# Mutating a minibinder against a bacterial HTH marR-type domain-containing protein

The target is a bacterial HTH marR-type domain-containing protein.

Target sequence: MAKKYTQIDSDTGEEVGSFVAIIRPKQKSAFERHFTMNQAALLLIANELNHDQMRVLMALLADLDYENYIQVSQMDIAKILKMQKSNVSRAVKNLLEFGVILEGPKIGRSKTYRLNPQFGWKGTVSNHKKALKHGLSVIDGGRVS

Starting binder: SKSKLNRRFLKLARKEKGHYVRIFIIKDKNGKVKEVKLEVEGAENEEKLGMTKEELDEIAREMKKMINGEQ

In silico complex, binder last:
């Protein structure tokens, strides 16, 4: 059963969008939360990442949360992957340089990361479009300060 | 050096424009990855995708192994 829904800005009452939903039985499943990766992301990681960089990326993706936030310490990654902390740090630095991940906001003293929205997305389509607009404006390797 | 996963991702990436891979990563209560599953969005069947379900499951298994530090 398909039904159209309208999104309303709660502060202004303005219509900000609409969508069609299929009503389904509610299921609690281990697979209810997914993320996407596009062709360009797969090409870049397949061609450019070495073994350590791929392992670290996979560990980061295992902790990918909505809107592409990643809250996992390099020490925990090193423990999980049984890698030296220095090799994890180097791999993370490489992933940042490739633009595969971005620096996220600091939470207290802890660094966080975000998956580059140009590579994939976990969240709503609307928020993906917003993130892509911001992600297209400033990339150091793209000759924008 | 590159891994087996690099070659598998390359094969998956050589598809028509507009394909997305849906990736499901399921953790147990201890935070260890219990299962990885891949679905290709925009492909109607294995013939159009050029990859079998078994090939996608192999990618998922390799991802799970890497995430859990088994390689």
């Amino acid at each position: 059963m398909a039904k159209k829904y309208t999104q309303i800005d709660s502060d202004t009452g303005e219509e900000v969008g609409s969508f069609v939903a299929i009503i389904r039985p509610k299921q609690k499943s281990a697979f209810e939360r997914h993320f996407t990766m596009n062709q360009a992301a797969l090409l870049l990681i397949a061609n450019e990442l070495n073994h350590d960089q791929m392992r670290v990326l996979m560990a980061l993706l295992a902790d990918l949360d909505y809107e592409n936030y990643i809250q996992v310490s390099q020490m925990d990654i090193a423990k999980i992957l049984k890698m030296q902390k220095s090799n994890v740090s180097r791999a993370v630095k490489n992933l940042l340089e490739f633009g595969v991940i971005l620096e996220g906001p600091k939470i207290g003293r802890s660094k966080t990361y975000r998956l580059n929205p140009q590579f994939g997305w976990k969240g709503t389509v609307s928020n993906h479009k917003k993130a892509l607009k911001h992600g297209l404006s400033v990339i150091d390797g793209g000759r924008v300060s | 050096s590159k891994s087996k996963l690099n070659r598998r991702f390359l094969k998956l990436a050589r598809k028509e424009k507009g394909h997305y891979v849906r990736i499901f990563i399921i953790k147990d209560k201890n935070g260890k990855v219990k299962e990885v599953k891949l679905e290709v969005e925009g492909a109607e069947n294995e013939e159009k995708l050029g990859m079998t379900k078994e090939e996608l499951d192999e990618i998922a298994r390799e991802m799970k192994k890497m995430i859990n530090g088994e390689q």

Nothing here was measured: all structures and outcomes come from computational prediction.

## Round 1: A13I + H19K + I23L

In the starting binder, the first parent, helix residue A13 sits against target L42 and L43 and hydrogen-bonds through its backbone to Q39. Binder H19 grazes target N38 and Q39, while I23 pairs its backbone with target F35 and rests on F35 and M37. Is the A13I + H19K + I23L variant predicted to outperform the parent?

No, it underperforms badly, and the parent stays. The model cannot place it reliably. Isoleucine may crowd the space that fits alanine, or leucine may suit the strand poorly, but neither effect is isolated.

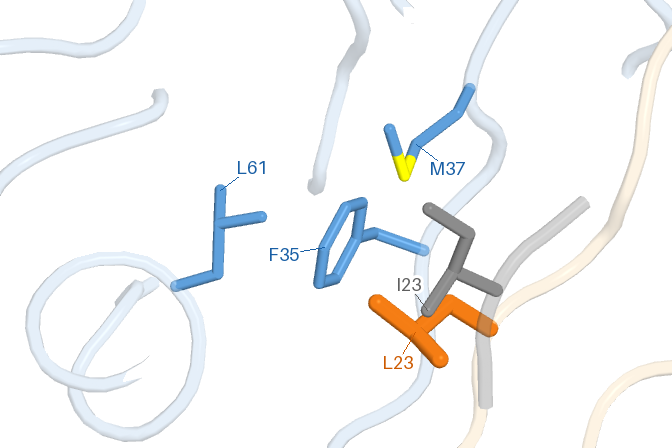
Binder I23L beside target F35, M37 and L61, with the old side chain gray, the new one orange and target residues blue. These views use one predicted model apiece and draw its polar contacts as dashes; only those that persist from model to model count as bonds in the text.

## Round 2: N6L + I23L + E35M

Binder N6 hydrogen-bonds to the backbone of target I45, A46 and L49. Binder I23 lies on target F35 and M37, and binder E35 has no regular partner on the target. Is predicted binding preserved, improved or reduced?

It is sharply reduced, so the parent is retained. Again no trustworthy complex emerges. Leucine cannot make N6's side-chain hydrogen bonds, a plausible cause, although I23L is common to both failures.

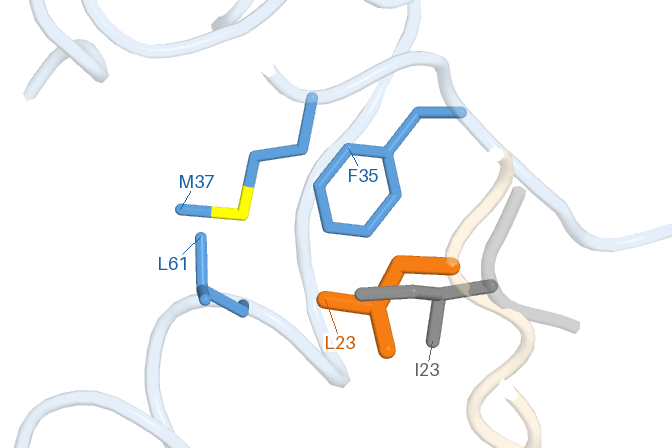
Binder I23L with target F35, M37 and L61.

## Round 3: S3F

Binder S3, just ahead of the first helix, brushes target H51 and M54. Does the S3F variant bind more tightly than the parent in the model?

No, less tightly, and it is set aside. The phenylalanine finds no lasting contact. Binder S1 and K2 lose their hydrogen bonds to target H51 and N47, and binder L5 leaves target M58, suggesting that the ring unseats the N-terminus.

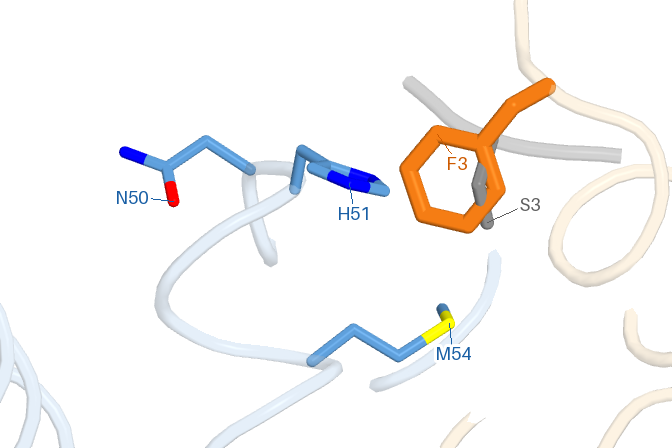
Binder S3F near target N50, H51 and M54.

## Round 4: H19Q + I23V

Binder H19 lies in a loop skimming target N38 and Q39, and I23 is the strand residue over target F35 and M37. Do these mutations leave the target more firmly bound in the prediction?

No, about as firmly, so the parent stands. Both new residues keep the old contacts, though binder K15 loses its backbone bond to target Q39 and binder I26 eases off target F31. Valine, β-branched like isoleucine, probably preserves the strand's shape.

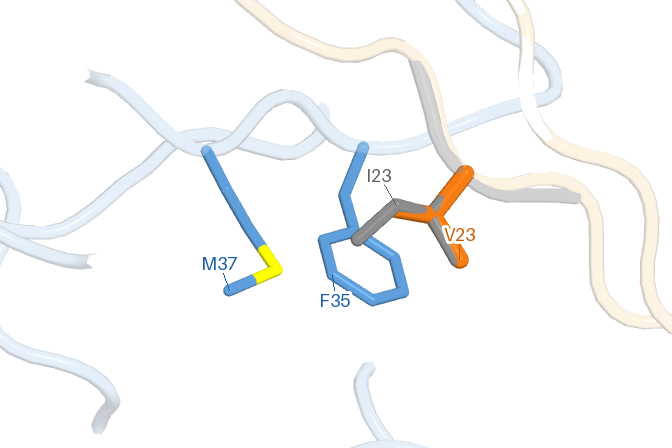
Binder I23V against target F35 and M37.

## Round 5: Y20P

Binder Y20, in the loop entering the first strand, leans on target T36. Is it correct to say that Y20P is predicted to outperform the parent?

Correct, and it becomes the new parent. Proline only skims target T36 and M37, and the binder's K15 and I26 lose their hold on target Q39 and F31, respectively. The contacts do not explain the gain; a stiffer loop is one possibility.

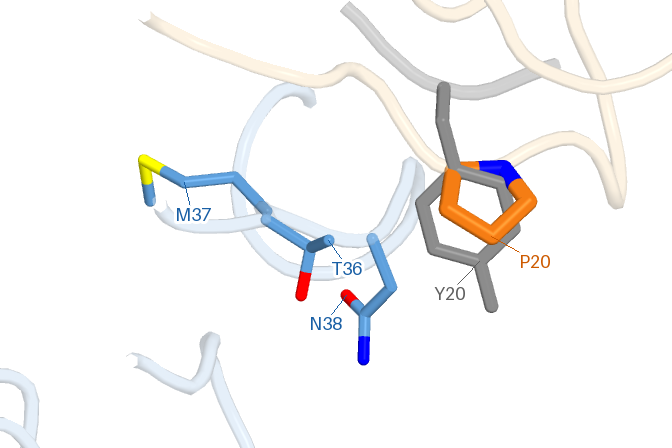
Binder Y20P beside target T36, M37 and N38.

## Round 6: K53Q

Binder K53, in the third helix, makes no consistent contact with the target. Going by the prediction, would you keep K53Q or drop it?

Either would do, as predicted binding hardly shifts, and the parent keeps K53. Glutamine also stays clear of the target, so the charge here probably matters little. The backbone bond to target Q39 passes from binder H19 to A13.

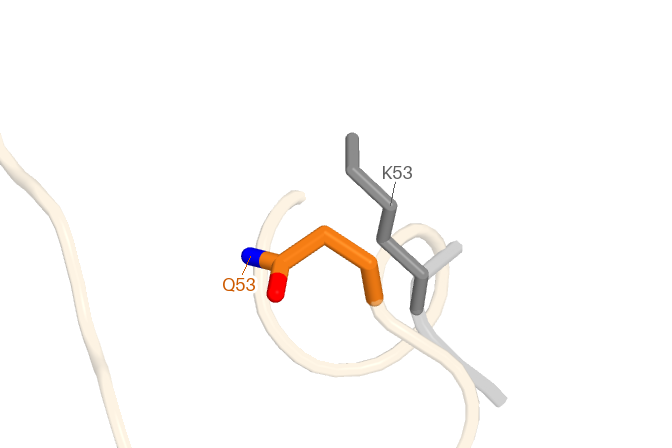
Binder K53Q, with no target residue near enough to draw.

## Round 7: P20N + E35K

Binder P20 lightly touches target T36 and M37, while binder E35, on the second strand, is unengaged. Is this variant expected to outperform the parent?

Yes, it does, and both mutations carry forward. Binder N20 grazes target T36, M37 and N38, and K35 remains unengaged. Binder K17 now meets target Q39, whose backbone-bond partner switches from binder H19 to A13. The loop may settle better, implying that proline's rigidity is not essential, but neither mutation can be credited alone.

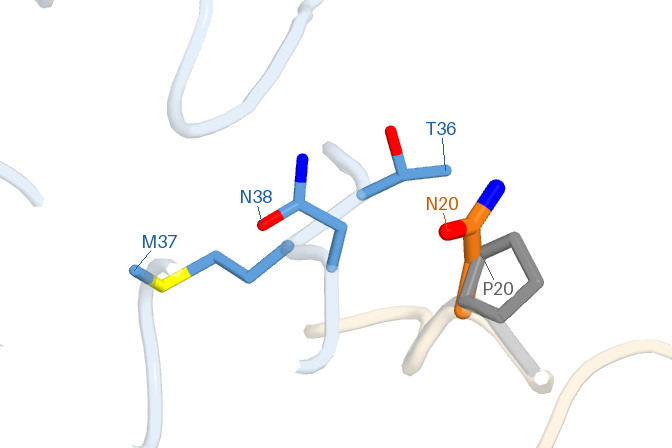
Binder P20N near target T36, M37 and N38.

## Round 8: R14K + E16I + M51I

Binder R14 and E16 lie late in the first helix and M51 in a loop; none holds a stable contact with the target. Is computed binding preserved, improved or reduced?

It improves, making this variant the parent. Binder I16 rests against target Q39 as K17 withdraws, and binder N20 settles onto target T36. K14 and I51 stay off the interface. Isoleucine covering the aliphatic part of Q39 is a reasonable explanation, though it is not tested separately.

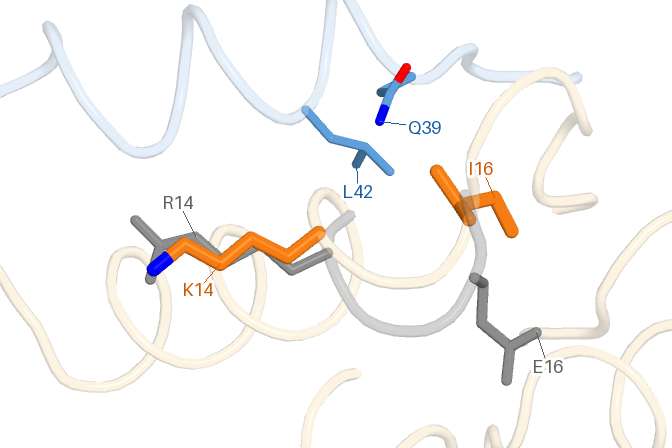
Binder E16I and R14K with target Q39 and L42.

## Round 9: F24Y

Binder F24, on the first strand, lies against target H34. Is F24Y predicted to bind more tightly than the parent?

No, about as tightly, and it is not adopted. Tyrosine keeps the same contact, so the ring probably does the work while the hydroxyl adds little.

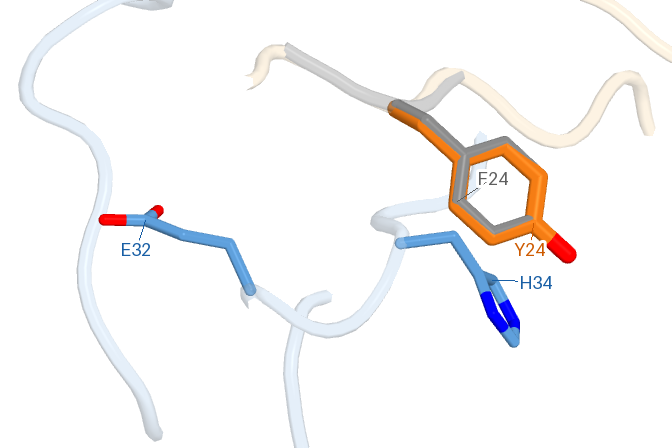
Binder F24Y beside target E32 and H34.

## Round 10: S1R + F9W + L10V

Binder S1 shares a backbone hydrogen bond with target H51. In the first helix, F9 nestles among target L42, I45, M54 and M58, and L10 covers target A46. Does the model show the target held more firmly after these mutations?

No, far less firmly, and the parent remains. No dependable binding arrangement is found. Tryptophan may overfill the hydrophobic site and valine may weaken the helix, but their contributions cannot be separated.

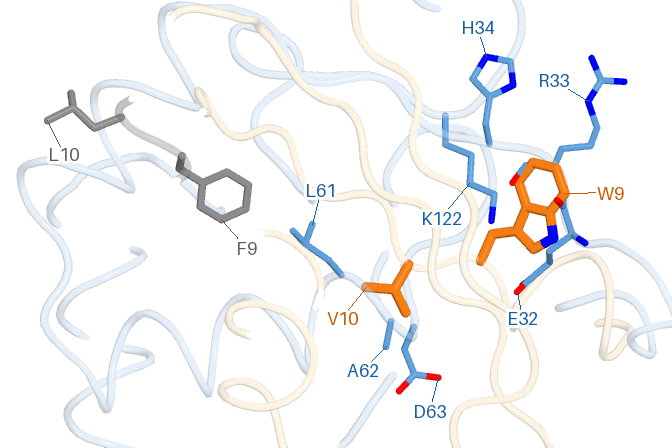
Binder F9W and L10V, with the variant overlaid on the parent's pose and target E32, R33, H34, L61, A62 and D63 drawn.

## Round 11: V21E + I25A

On the first strand, binder V21 pairs its backbone with target M37 and contacts L42, while binder I25 lies against target F35 and A62. Would it be correct to expect this variant to outperform the parent?

Incorrect: it is predicted to do much worse and is discarded. E21 keeps the backbone bond but loses target L42, A25 merely brushes target F31, and binder K27 no longer rests on target A62. A charge and a shortened side chain probably both serve this hydrophobic surface poorly.

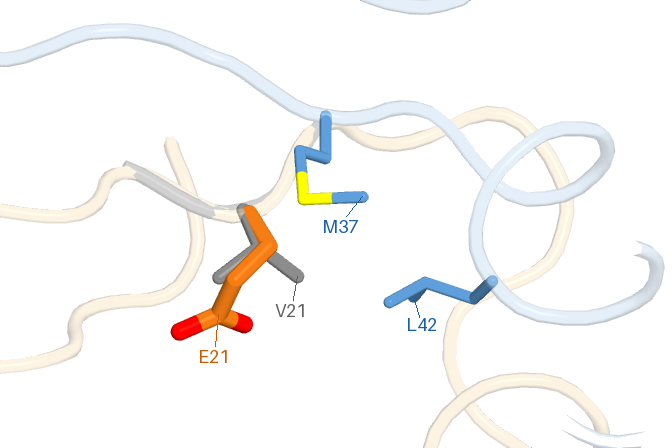
Binder V21E near target M37 and L42.

## Round 12: L5S

Binder L5, early in the first helix, sits against target M54 and M58. On predicted binding, would you keep L5S or drop it?

Drop it, because modelled binding suffers greatly. The variant has no credible placement on the target. This single mutation implicates position 5 directly: small, polar serine presumably cannot cover the methionines as leucine does.

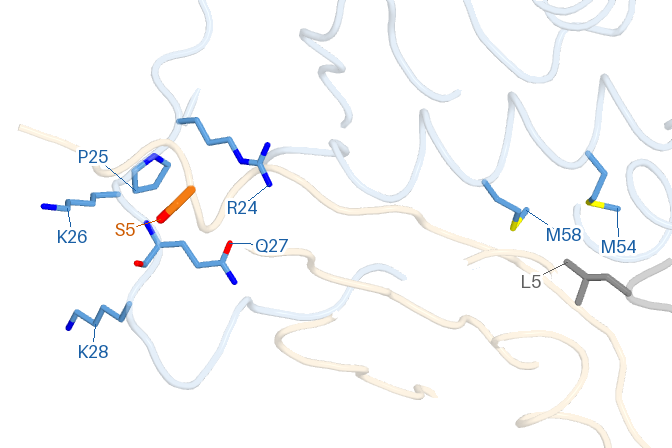
Binder L5S, with the variant superimposed on the parent's pose and target M54, M58 and R24 through K28 drawn.

## Round 13: R22H + I23Y

Binder R22 rests on target H34, and its neighbor I23 on target F35 and M37. Does this variant outperform the parent in the prediction?

No, it underperforms, and the parent is unchanged. H22 still meets target H34. Y23 keeps the old contacts, adds target T36 and hydrogen-bonds to the backbone of target M37. These extra contacts do not explain the decline, which could come from either mutation.

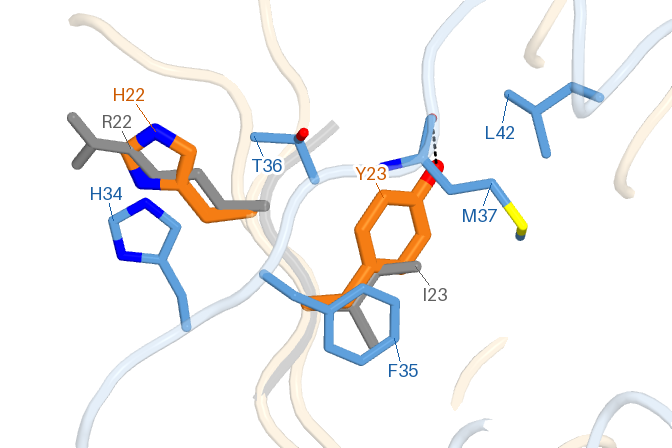
Binder I23Y and R22H with target H34, F35, T36, M37 and L42.

## Round 14: I26Y + K27Y

Binder I26 grazes target A30, F31 and E32. Binder K27 lies on target A62, hydrogen-bonds to its backbone and forms a salt bridge with target D63. Is predicted binding preserved, improved or reduced?

It is preserved, and the parent stays. Y26 makes no sustained contact, Y27 retains only the hydrogen bond, and binder I25 slips off target A62. The salt bridge therefore seems dispensable, at least in this combination.

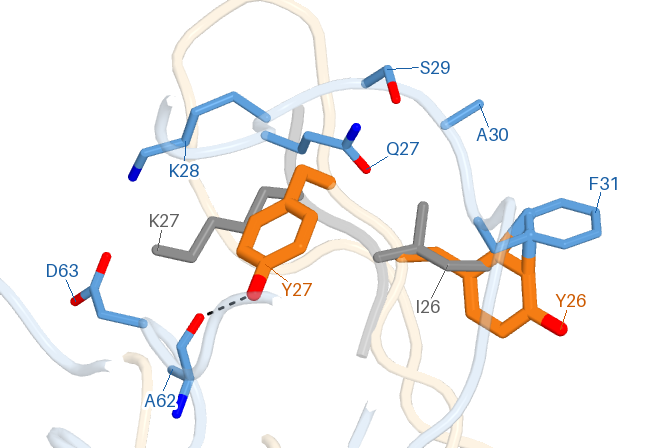
Binder K27Y and I26Y near target A30, F31, A62 and D63.

## Round 15: L5I + K34A + Q71L

Binder L5 contacts target M54 and M58, binder K34 is off the interface, and the binder's terminal Q71 skims target H51 and R55. Is this variant computed to bind more tightly than the parent?

No, roughly as tightly, so it is not carried forward. I5 keeps target M54 but not M58, and binder A34 stays unengaged. L71 makes a backbone hydrogen bond to target R55, and binder F9 gains target A46. Unlike serine, isoleucine may retain enough hydrophobic bulk at position 5.

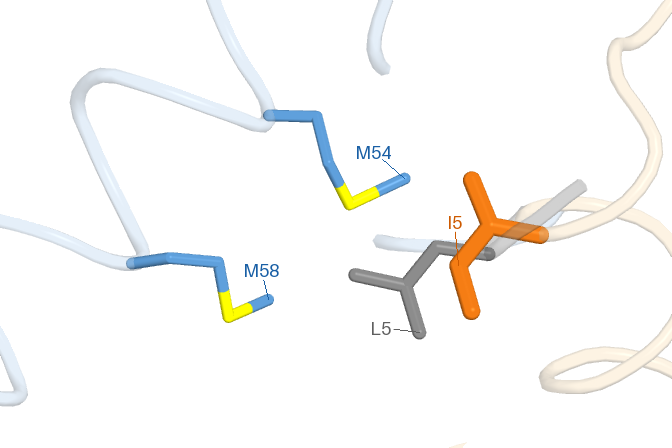
Binder L5I beside target M54 and M58.

## Round 16: N20D + R22F + I25N

Binder N20 rests on target T36, R22 on target H34, and I25 on target F35 and A62. Do these mutations leave the target more firmly bound in the model?

No, much less firmly, and the parent is kept. The complex cannot be modelled with confidence. Losing hydrophobic bulk at position 25 would fit round 11 as well, but other mutations accompany it both times.

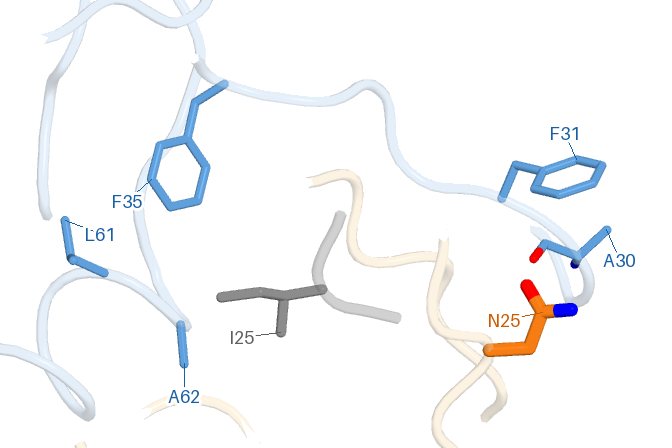
Binder I25N, with the variant overlaid on the parent's pose and target A30, F31, F35, L61 and A62 drawn.

## The resulting design

The best design is the round 8 variant, R14K + E16I + Y20N + E35K + M51I relative to the start. It is predicted to bind far better than the starting binder, with a confidently modelled interface.

Final binder: SKSKLNRRFLKLAKKIKGHNVRIFIIKDKNGKVKKVKLEVEGAENEEKLGITKEELDEIAREMKKMINGEQ

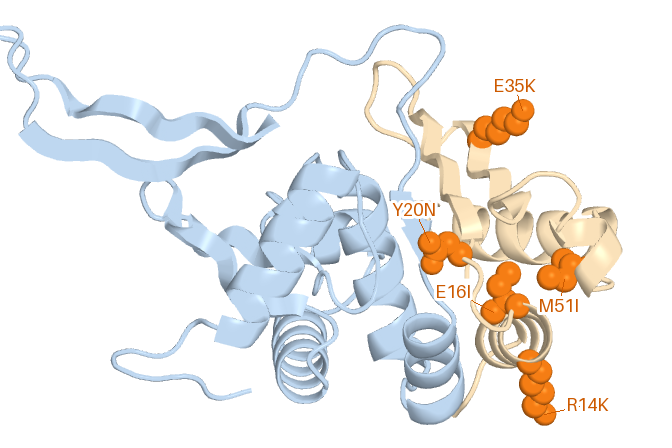
The whole final complex, with the target pale blue, the binder pale orange and side chains that differ from the start as orange spheres.

## What this target wants from a binder

The predictions favor a helix with hydrophobic side chains against target L42, I45, A46, M54 and M58. Binder position 5 needs nonpolar bulk, such as leucine or isoleucine. F9 and a small A13 are worth keeping, as is N6 for its hydrogen bonds to the target's backbone, though these are only changed in combinations. Binder M63, M66 and I67, never mutated here, also cover target M58.

The predictions also favor a strand paired with the backbone of target F35 and M37, carrying β-branched hydrophobic residues: V21, isoleucine or valine at 23, and I25. Either phenylalanine or tyrosine at binder position 24 suits target H34. The predicted gains come with replacing binder Y20 by proline, then asparagine, and with a set of mutations that puts binder I16 against target Q39.

Avoid phenylalanine at binder position 3 and serine at 5. Be wary of larger residues at 9 and 13, leucine at 6, leucine or tyrosine at 23, a charge at 21, and small or polar residues at 25, all of which appear in combinations predicted to bind worse.